Interviewer: A lone arginine stands out at this site, the only positive charge among acidic and mostly small, nonpolar residues. The target is an HMA domain-containing protein from Actinomycetes: MGTIEYTVTGMTCTSCERHVRDEIGRIAGVTGVKVDHRTGRLAVTADAASGAADVNAVDFDAAVLAAVDEAGYSAARS

The binder is a nanobody, numbered sequentially along its chain, and starts as: QVQLQESGGGLVQAGGSLRLSCAASGNIEDLPLIGWYRQAPGKEREFVAAISRKGRTFYADSVKGRFTISRDNAKNTVYLQMNSLKPEDTAVYYCASIYDGYWGQGTQVTVSS

Co-folded model of the target and the binder:
Amino acid sequence: MGTIEYTVTGMTCTSCERHVRDEIGRIAGVTGVKVDHRTGRLAVTADAASGAADVNAVDFDAAVLAAVDEAGYSAARS
Amino acid sequence: QVQLQESGGGLVQAGGSLRLSCAASGNIEDLPLIGWYRQAPGKEREFVAAISRKGRTFYADSVKGRFTISRDNAKNTVYLQMNSLKPEDTAVYYCASIYDGYWGQGTQVTVSS
């Protein structure tokens, strides 16, 4: 199980956090999401128990960045 | 539920090109991230490329500069253009809705030396 940190721009309120959390929660293997609109910090925890998922993998980063796009904001790996 | 169907695989000489297609049963505008994985015999499945709904593209280092992923919303299809193919690109290629976890059945690509 690993945690990856991202920086999100464009969030201004707690409802923004909910949108980000909801979208990231749809990603297969995500077990935890911490997001703070005041700092722009996003921490995503994922389950790698199968050994096939790598939280540092390019496809996982793509999924997180796409999810933040879906919520209406932008993210980059911290 | 969304179904994904790959096509375009086959046998090609090293240095050649192929274009894979991934057709979806639903609207691909509803799928946030579509991409390609591949699996060679005896190896782990590996990520190849993905394209987001906004058109952002992602590639594994092993295919950068040789493969191009694109989408055609009018045809409801995602493409993988594979150029400069090498024998090590030989694998079953799977289309996936990465965000949602839907997978196609796979198409065989064989690159002969």
């Amino acid at each position: 199980m690993g945690t990856i940190e991202y920086t999100v721009t464009g969030m201004t309120c707690t409802s923004c956090e909910r949108h980000v959390r909801d979208e990231i929660g749809r990603i297969a293997g995500v077990t935890g999401v911490k997001v703070d609109h005041r700092t722009g910090r996003l921490a995503v925890t994922a389950d790698a128990a199968s050994g096939a998922a790598d939280v540092n993998a390019v496809d996982f980063d793509a999924a997180v960045l796409a999810a933040v796009d879906e919520a209406g904001y932008s993210a980059a790996r911290s | 539920q969304v179904q994904l169907q790959e096509s375009g695989g086959g046998l090609v000489q090293a240095g050649g090109s192929l274009r894979l297609s991934c057709a979806a049963s639903g609207n691909i505008e509803d799928l946030p991230l579509i991409g390609w994985y591949r699996q060679a015999p005896g190896k782990e499945r590996e990520f190849v490329a993905a394209i987001s709904r906004k058109g952002r593209t992602f590639y594994a280092d092993s295919v950068k500069g040789r493969f191009t992923i694109s989408r055609d919303n009018a045809k409801n299809t995602v493409y993988l253009q594979m150029n400069s193919l090498k024998p090590e690109d030989t694998a079953v290629y799977y289309c996936a809705s990465i965000y949602d976890g839907y997978w196609g059945q796979g198409t065989q690509v064989t690159v002969s030396s």

Designer: That arginine is the target's Arg26, near a helical face running from Val58 to Glu70. All structures and binding effects here are computed predictions, not measurements.

Interviewer: The first trial is Y59E+Y99F. Binder Tyr59 in CDR2 grazes target Val58, and Tyr99 in CDR3 rests on target Ala67. What would you anticipate?

Designer: Essentially no change in predicted binding, so the parent sequence stays. Glu59 still only grazes Val58, while Phe99 lies against the target's Ala63, Ala66 and Ala67. The tyrosine hydroxyl seems dispensable there.

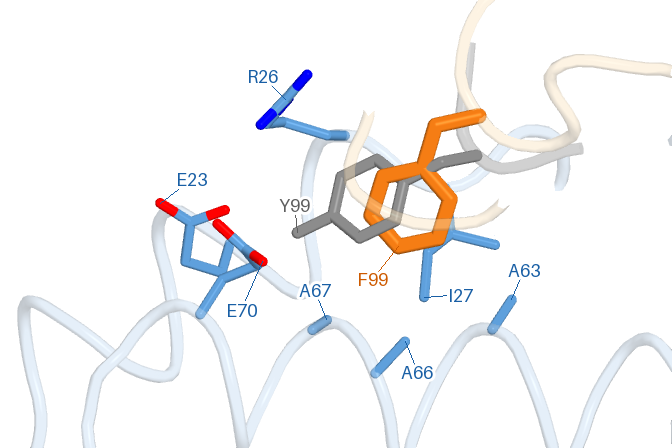
Y99F near target Ala63, Ala66 and Ala67, with the old side chain gray, the new one orange and target residues blue. These views use one predicted model apiece and draw its polar contacts as dashes; a bond that most other predictions lack is treated as absent in the text.

Interviewer: Next is L33F+Y99R. Binder Leu33 in CDR1 sits against the target's Ala62, Ala63 and Ala66, and Tyr99 against Ala67. Is binding gained or reduced?

Designer: Sharply reduced in the prediction, with no reliable docking. Phenylalanine may crowd the helix, and arginine may suit its nonpolar surface poorly.

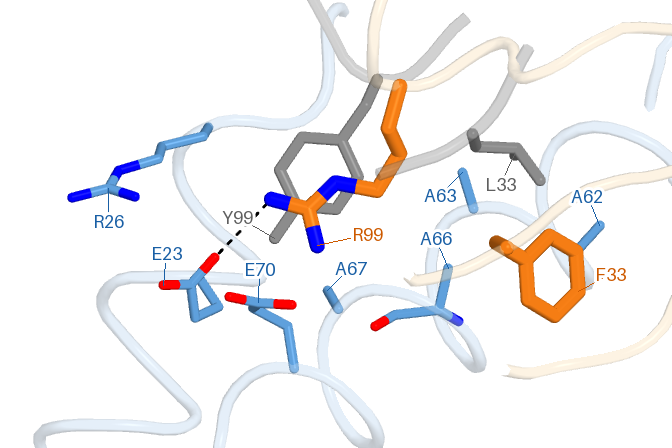
L33F+Y99R near target Ala62, Ala63, Ala66 and Ala67.

Interviewer: I only have budget for improvements. Does L33I+R56P+I98T qualify? Leu33 covers that alanine patch, binder Arg56 in CDR2 forms a salt bridge with target Asp69, and Ile98 in CDR3 has no lasting contact.

Designer: It doesn't; predicted binding falls steeply, and the nanobody's placement becomes uncertain. Proline removes the salt bridge and constrains the backbone, while isoleucine branches closer to the backbone than leucine. Either could disturb the fit.

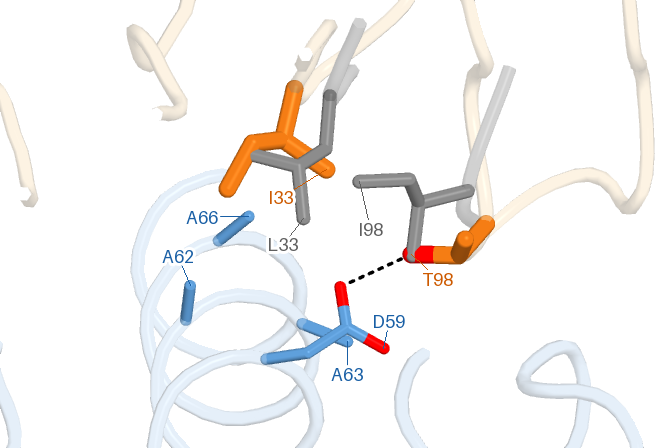
L33I+I98T near target Asp59, Ala62, Ala63 and Ala66.

Interviewer: In L33V+K54N+Y99Q, Leu33 and Tyr99 start on the target's alanines, and binder Lys54 in CDR2 on target Asp69. Is this a worse binder than the parent sequence?

Designer: Yes, it's predicted to be much worse, without a dependable binding orientation. Valine's shorter reach and glutamine's polarity may leave the alanines poorly covered, and asparagine removes a positive charge beside an acid.

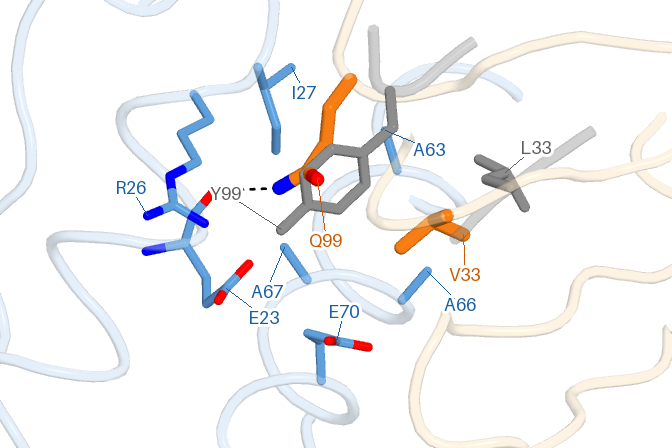
L33V+Y99Q near target Ala63, Ala66 and Ala67.

Interviewer: What would you expect from P32H+L33E? Binder Pro32 in CDR1 leans on target Glu70, next to Leu33 on the alanines.

Designer: A large predicted decline, with no trustworthy complex. Burying glutamate against methyl groups on an already acidic helix is probably costly, though losing proline could also loosen the loop.

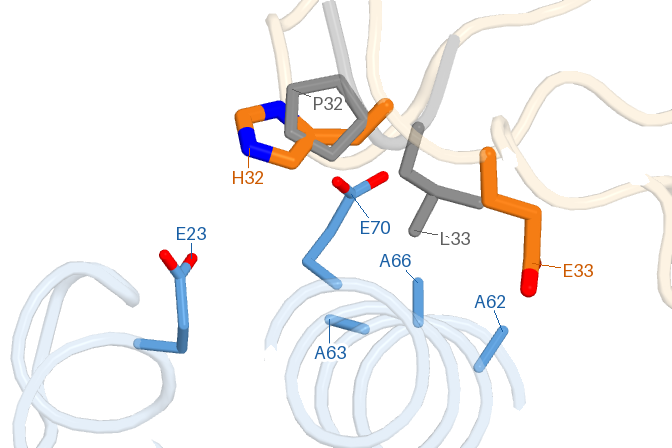
P32H+L33E near target Ala62, Ala63, Ala66 and Glu70.

Interviewer: L33N+Y99H replaces both binder residues on the target's alanines. Does binding rise or fall?

Designer: It's predicted to fall a long way, and the docking is unresolved. Asparagine is near leucine in size, but its amide needs hydrogen bonds that alanine side chains can't offer. Histidine may add to that mismatch.

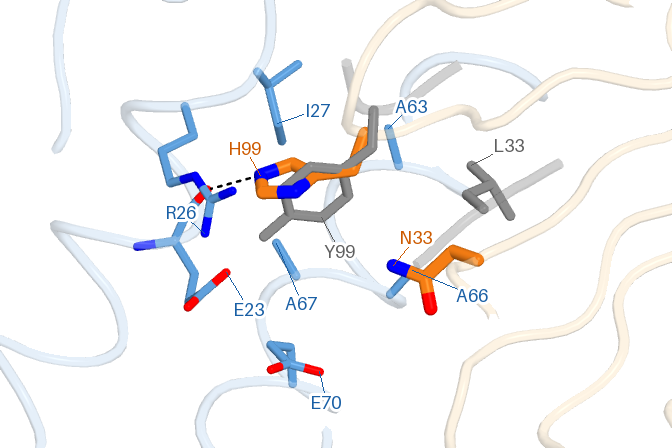
L33N+Y99H near target Ala63, Ala66 and Ala67.

Interviewer: Would S52D+R56D+Y59I earn a place in my budget? In CDR2, Ser52 brushes target Ala66, Arg56 pairs with target Asp69, and Tyr59 grazes target Val58.

Designer: No, computed binding drops heavily, leaving no clear pose. The changes bring negative charge toward Asp69 where there was a salt bridge, so repulsion is a plausible cause.

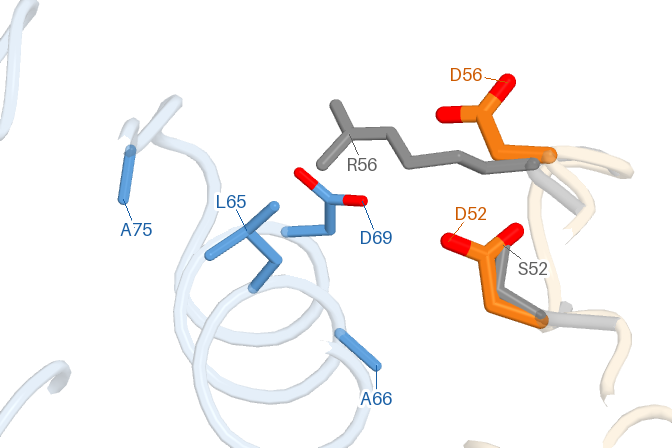
S52D+R56D overlaid on the parent's pose, near target Leu65, Ala66 and Asp69.

Interviewer: Now P32K+L33Y+D100E. Pro32 meets target Glu70, Leu33 the alanines, and binder Asp100 in CDR3 makes a salt bridge with target Arg26. Is it worse than the parent sequence?

Designer: Yes, far worse in the prediction, with no convincing placement. Lysine and glutamate both look compatible with the nearby target charges, so I suspect tyrosine's bulk, though nothing isolates it.

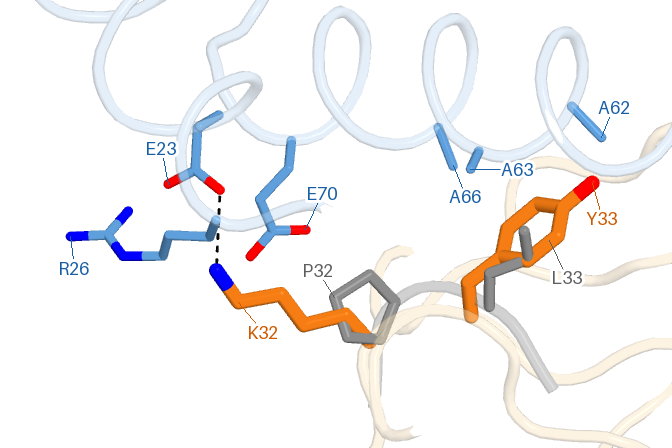
P32K+L33Y near target Ala62, Ala63, Ala66 and Glu70.

Interviewer: What do you anticipate for L33G+S52Y? Leu33 lies against target Ala66 and its neighbors, while Ser52 only brushes it.

Designer: A steep decline in modelled binding, and no settled orientation. Glycine removes the side chain covering the patch, while tyrosine may not fit where serine did.

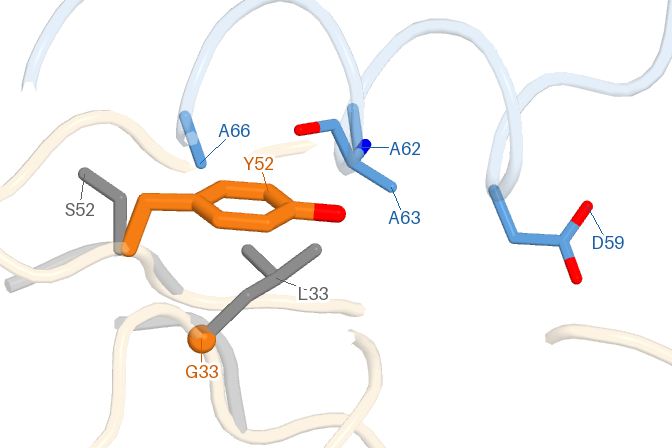
L33G+S52Y overlaid on the parent's pose, near target Ala62, Ala63 and Ala66.

Interviewer: Take R53Y+K54M+Y99Q. Binder Arg53 in CDR2 forms a salt bridge with target Glu70, Lys54 touches target Asp69, and Tyr99 target Ala67. Is binding gained or reduced?

Designer: Greatly reduced, by prediction, with the complex poorly defined. CDR2 loses positive charges facing the target's acids, which probably matters, although Gln99 could contribute.

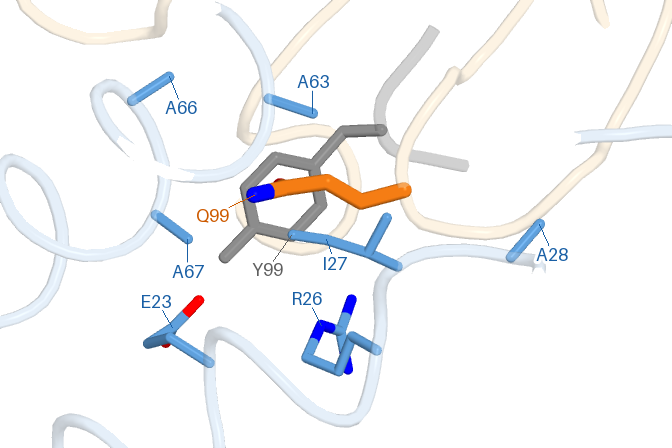
Y99Q near target Arg26, Ile27 and Ala67.

Interviewer: Does R56M+Y99T+G101M make my budget? Arg56 pairs with target Asp69, Tyr99 rests on target Ala67, and Gly101 in CDR3 has no steady partner.

Designer: It does; predicted binding goes up, and this becomes the parent sequence. Thr99 nestles against the target's Arg26 and Ile27 and makes a backbone-to-backbone hydrogen bond with Ala28. Met101 also meets Ala28, and Met56 lies against Asp69 without the salt bridge. Binder Lys54 gains contact with Glu70 as Pro32 loses it, and Asp100 now only skims Arg26 and Ala28. A smaller residue at 99 may let CDR3 settle against the target's loop, but the changes share the credit.

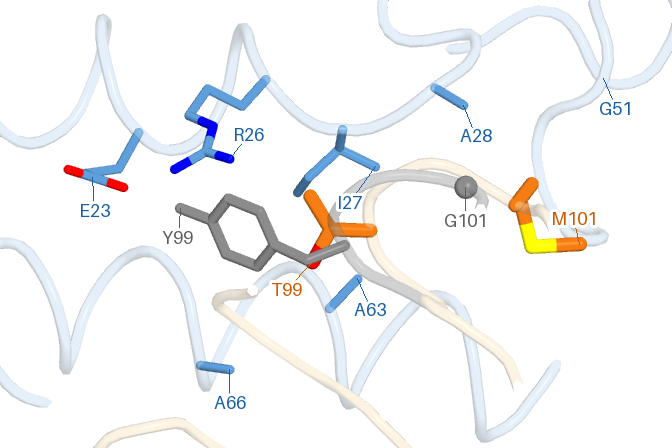
Y99T+G101M near target Arg26, Ile27 and Ala28.

Interviewer: With L33W+R53P, Leu33 starts on the alanines, and Arg53 both presses on target Glu70 and pairs with its charge. Is this worse than the new parent sequence?

Designer: Yes, it's expected to bind much more weakly, and no docking is credible. Tryptophan may be too large for the patch, while proline forfeits the salt bridge and could distort CDR2.

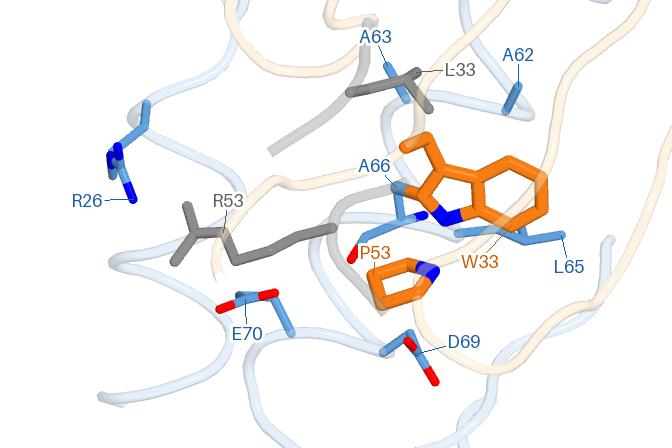
L33W+R53P near target Ala62, Ala63, Ala66 and Glu70.

Interviewer: What would S52R+T99S+D100S do? Ser52 lightly touches target Ala66 and Asp69, Thr99 holds the Arg26 to Ala28 stretch, and Asp100 skims it.

Designer: Predicted binding declines severely, and the pose is in doubt. Arginine might seem suited to Asp69, but there may be no room for it. Serine at 99 could keep the backbone hydrogen bond, yet lacks threonine's methyl group for packing.

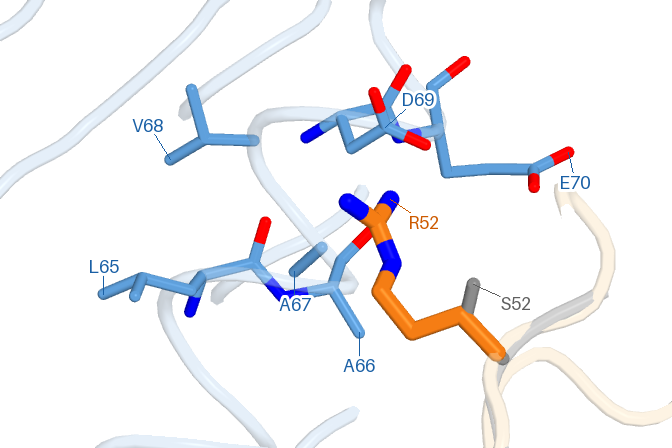
S52R overlaid on the parent's pose, near target Ala66, Asp69 and Glu70.

Interviewer: In R53H+F58L, Arg53 starts paired with target Glu70, and binder Phe58 in CDR2 covers the target's Ala62 and Leu65. Gain or reduction?

Designer: A large predicted reduction, with no firm placement. Histidine is shorter than arginine and mostly neutral, and leucine offers less surface than phenylalanine, so both contacts may weaken.

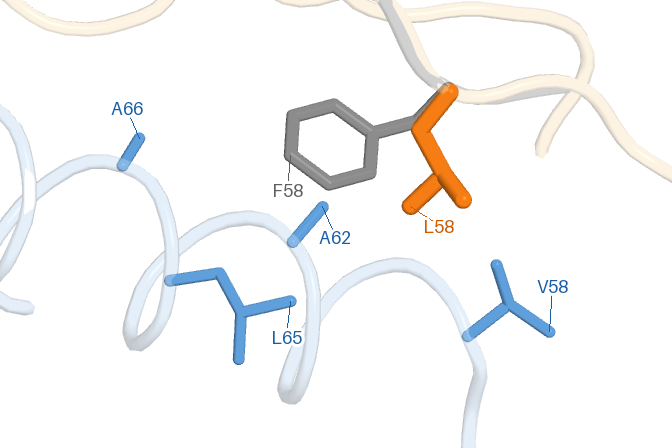
F58L overlaid on the parent's pose, near target Val58, Ala62 and Leu65.

Interviewer: Is D30E+D100Y worth my budget? Binder Asp30 in CDR1 and Asp100 both graze target Arg26, and Asp100 also brushes Ala28.

Designer: It is; computed binding improves, and both changes enter the parent sequence. Glu30 has no persistent contact, while Tyr100 lies against Arg26. An aromatic ring can stack on arginine's flat, charged end, making tyrosine the likelier contributor, though it isn't tested alone.

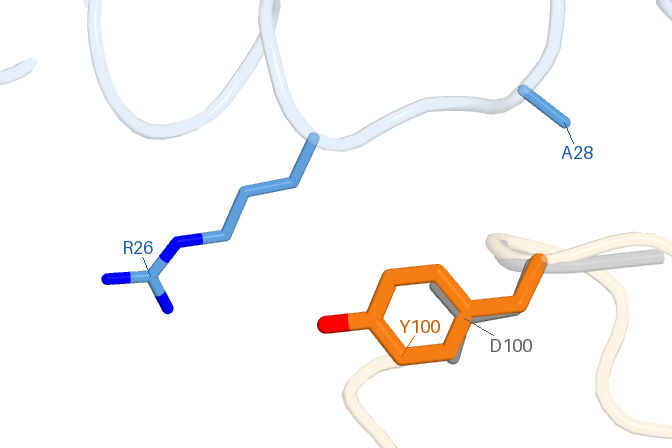
D100Y near target Arg26 and Ala28.

Interviewer: In P32N+Y100M, Pro32 now has no stable target contact, and Tyr100 rests on Arg26. Is this a worse binder than the parent sequence?

Designer: Yes, it's predicted to bind worse, so the parent stays. Asn32 touches target Ala66 and hydrogen-bonds to its backbone, binder Leu33 gains contact with Ala66, and Met56 with target Leu65. But Met100 leaves Arg26 and only brushes Ala28. Losing the ring, or proline's rigidity, apparently outweighs those additions.

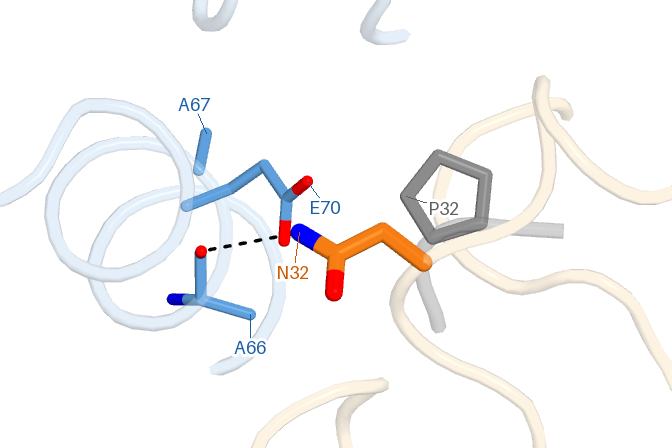
P32N near target Ala66, Ala67 and Glu70.

Interviewer: Which design comes out best overall?

Designer: The one carrying D30E+R56M+Y99T+D100Y+G101M. It's predicted to bind far better than the start, with moderate confidence in the interface: QVQLQESGGGLVQAGGSLRLSCAASGNIEELPLIGWYRQAPGKEREFVAAISRKGMTFYADSVKGRFTISRDNAKNTVYLQMNSLKPEDTAVYYCASITYMYWGQGTQVTVSS

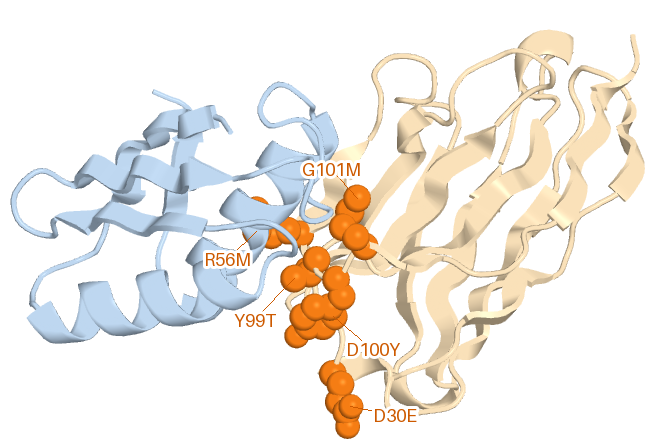
The whole final complex, with the target pale blue, the binder pale orange and side chains that differ from the start as orange spheres.

Interviewer: What does this target want from a binder?

Designer: The predictions favor nonpolar cover on the helix: binder Leu33 on the target's Ala62 and Ala63, and Phe58 on Ala62 and Leu65. In the framework, Phe47 meets target Val58 and Asp59, and Tyr37 hydrogen-bonds to Asp59, though neither is varied.

At the acidic end, they favor positive binder residues, with Arg53 pairing with target Glu70 and Lys54 against Asp69 and Glu70. Position 56 can do without its charge when it's methionine. Along the target's Arg26, Ile27 and Ala28, they favor compact Thr99 with its backbone hydrogen bond, aromatic Tyr100 on the arginine, and Met101 on the alanine.

They argue against replacing binder Leu33 or Arg53, enlarging Ser52, or bringing acids toward target Asp69. Every trial combines changes, so those warnings are inferences from recurring patterns.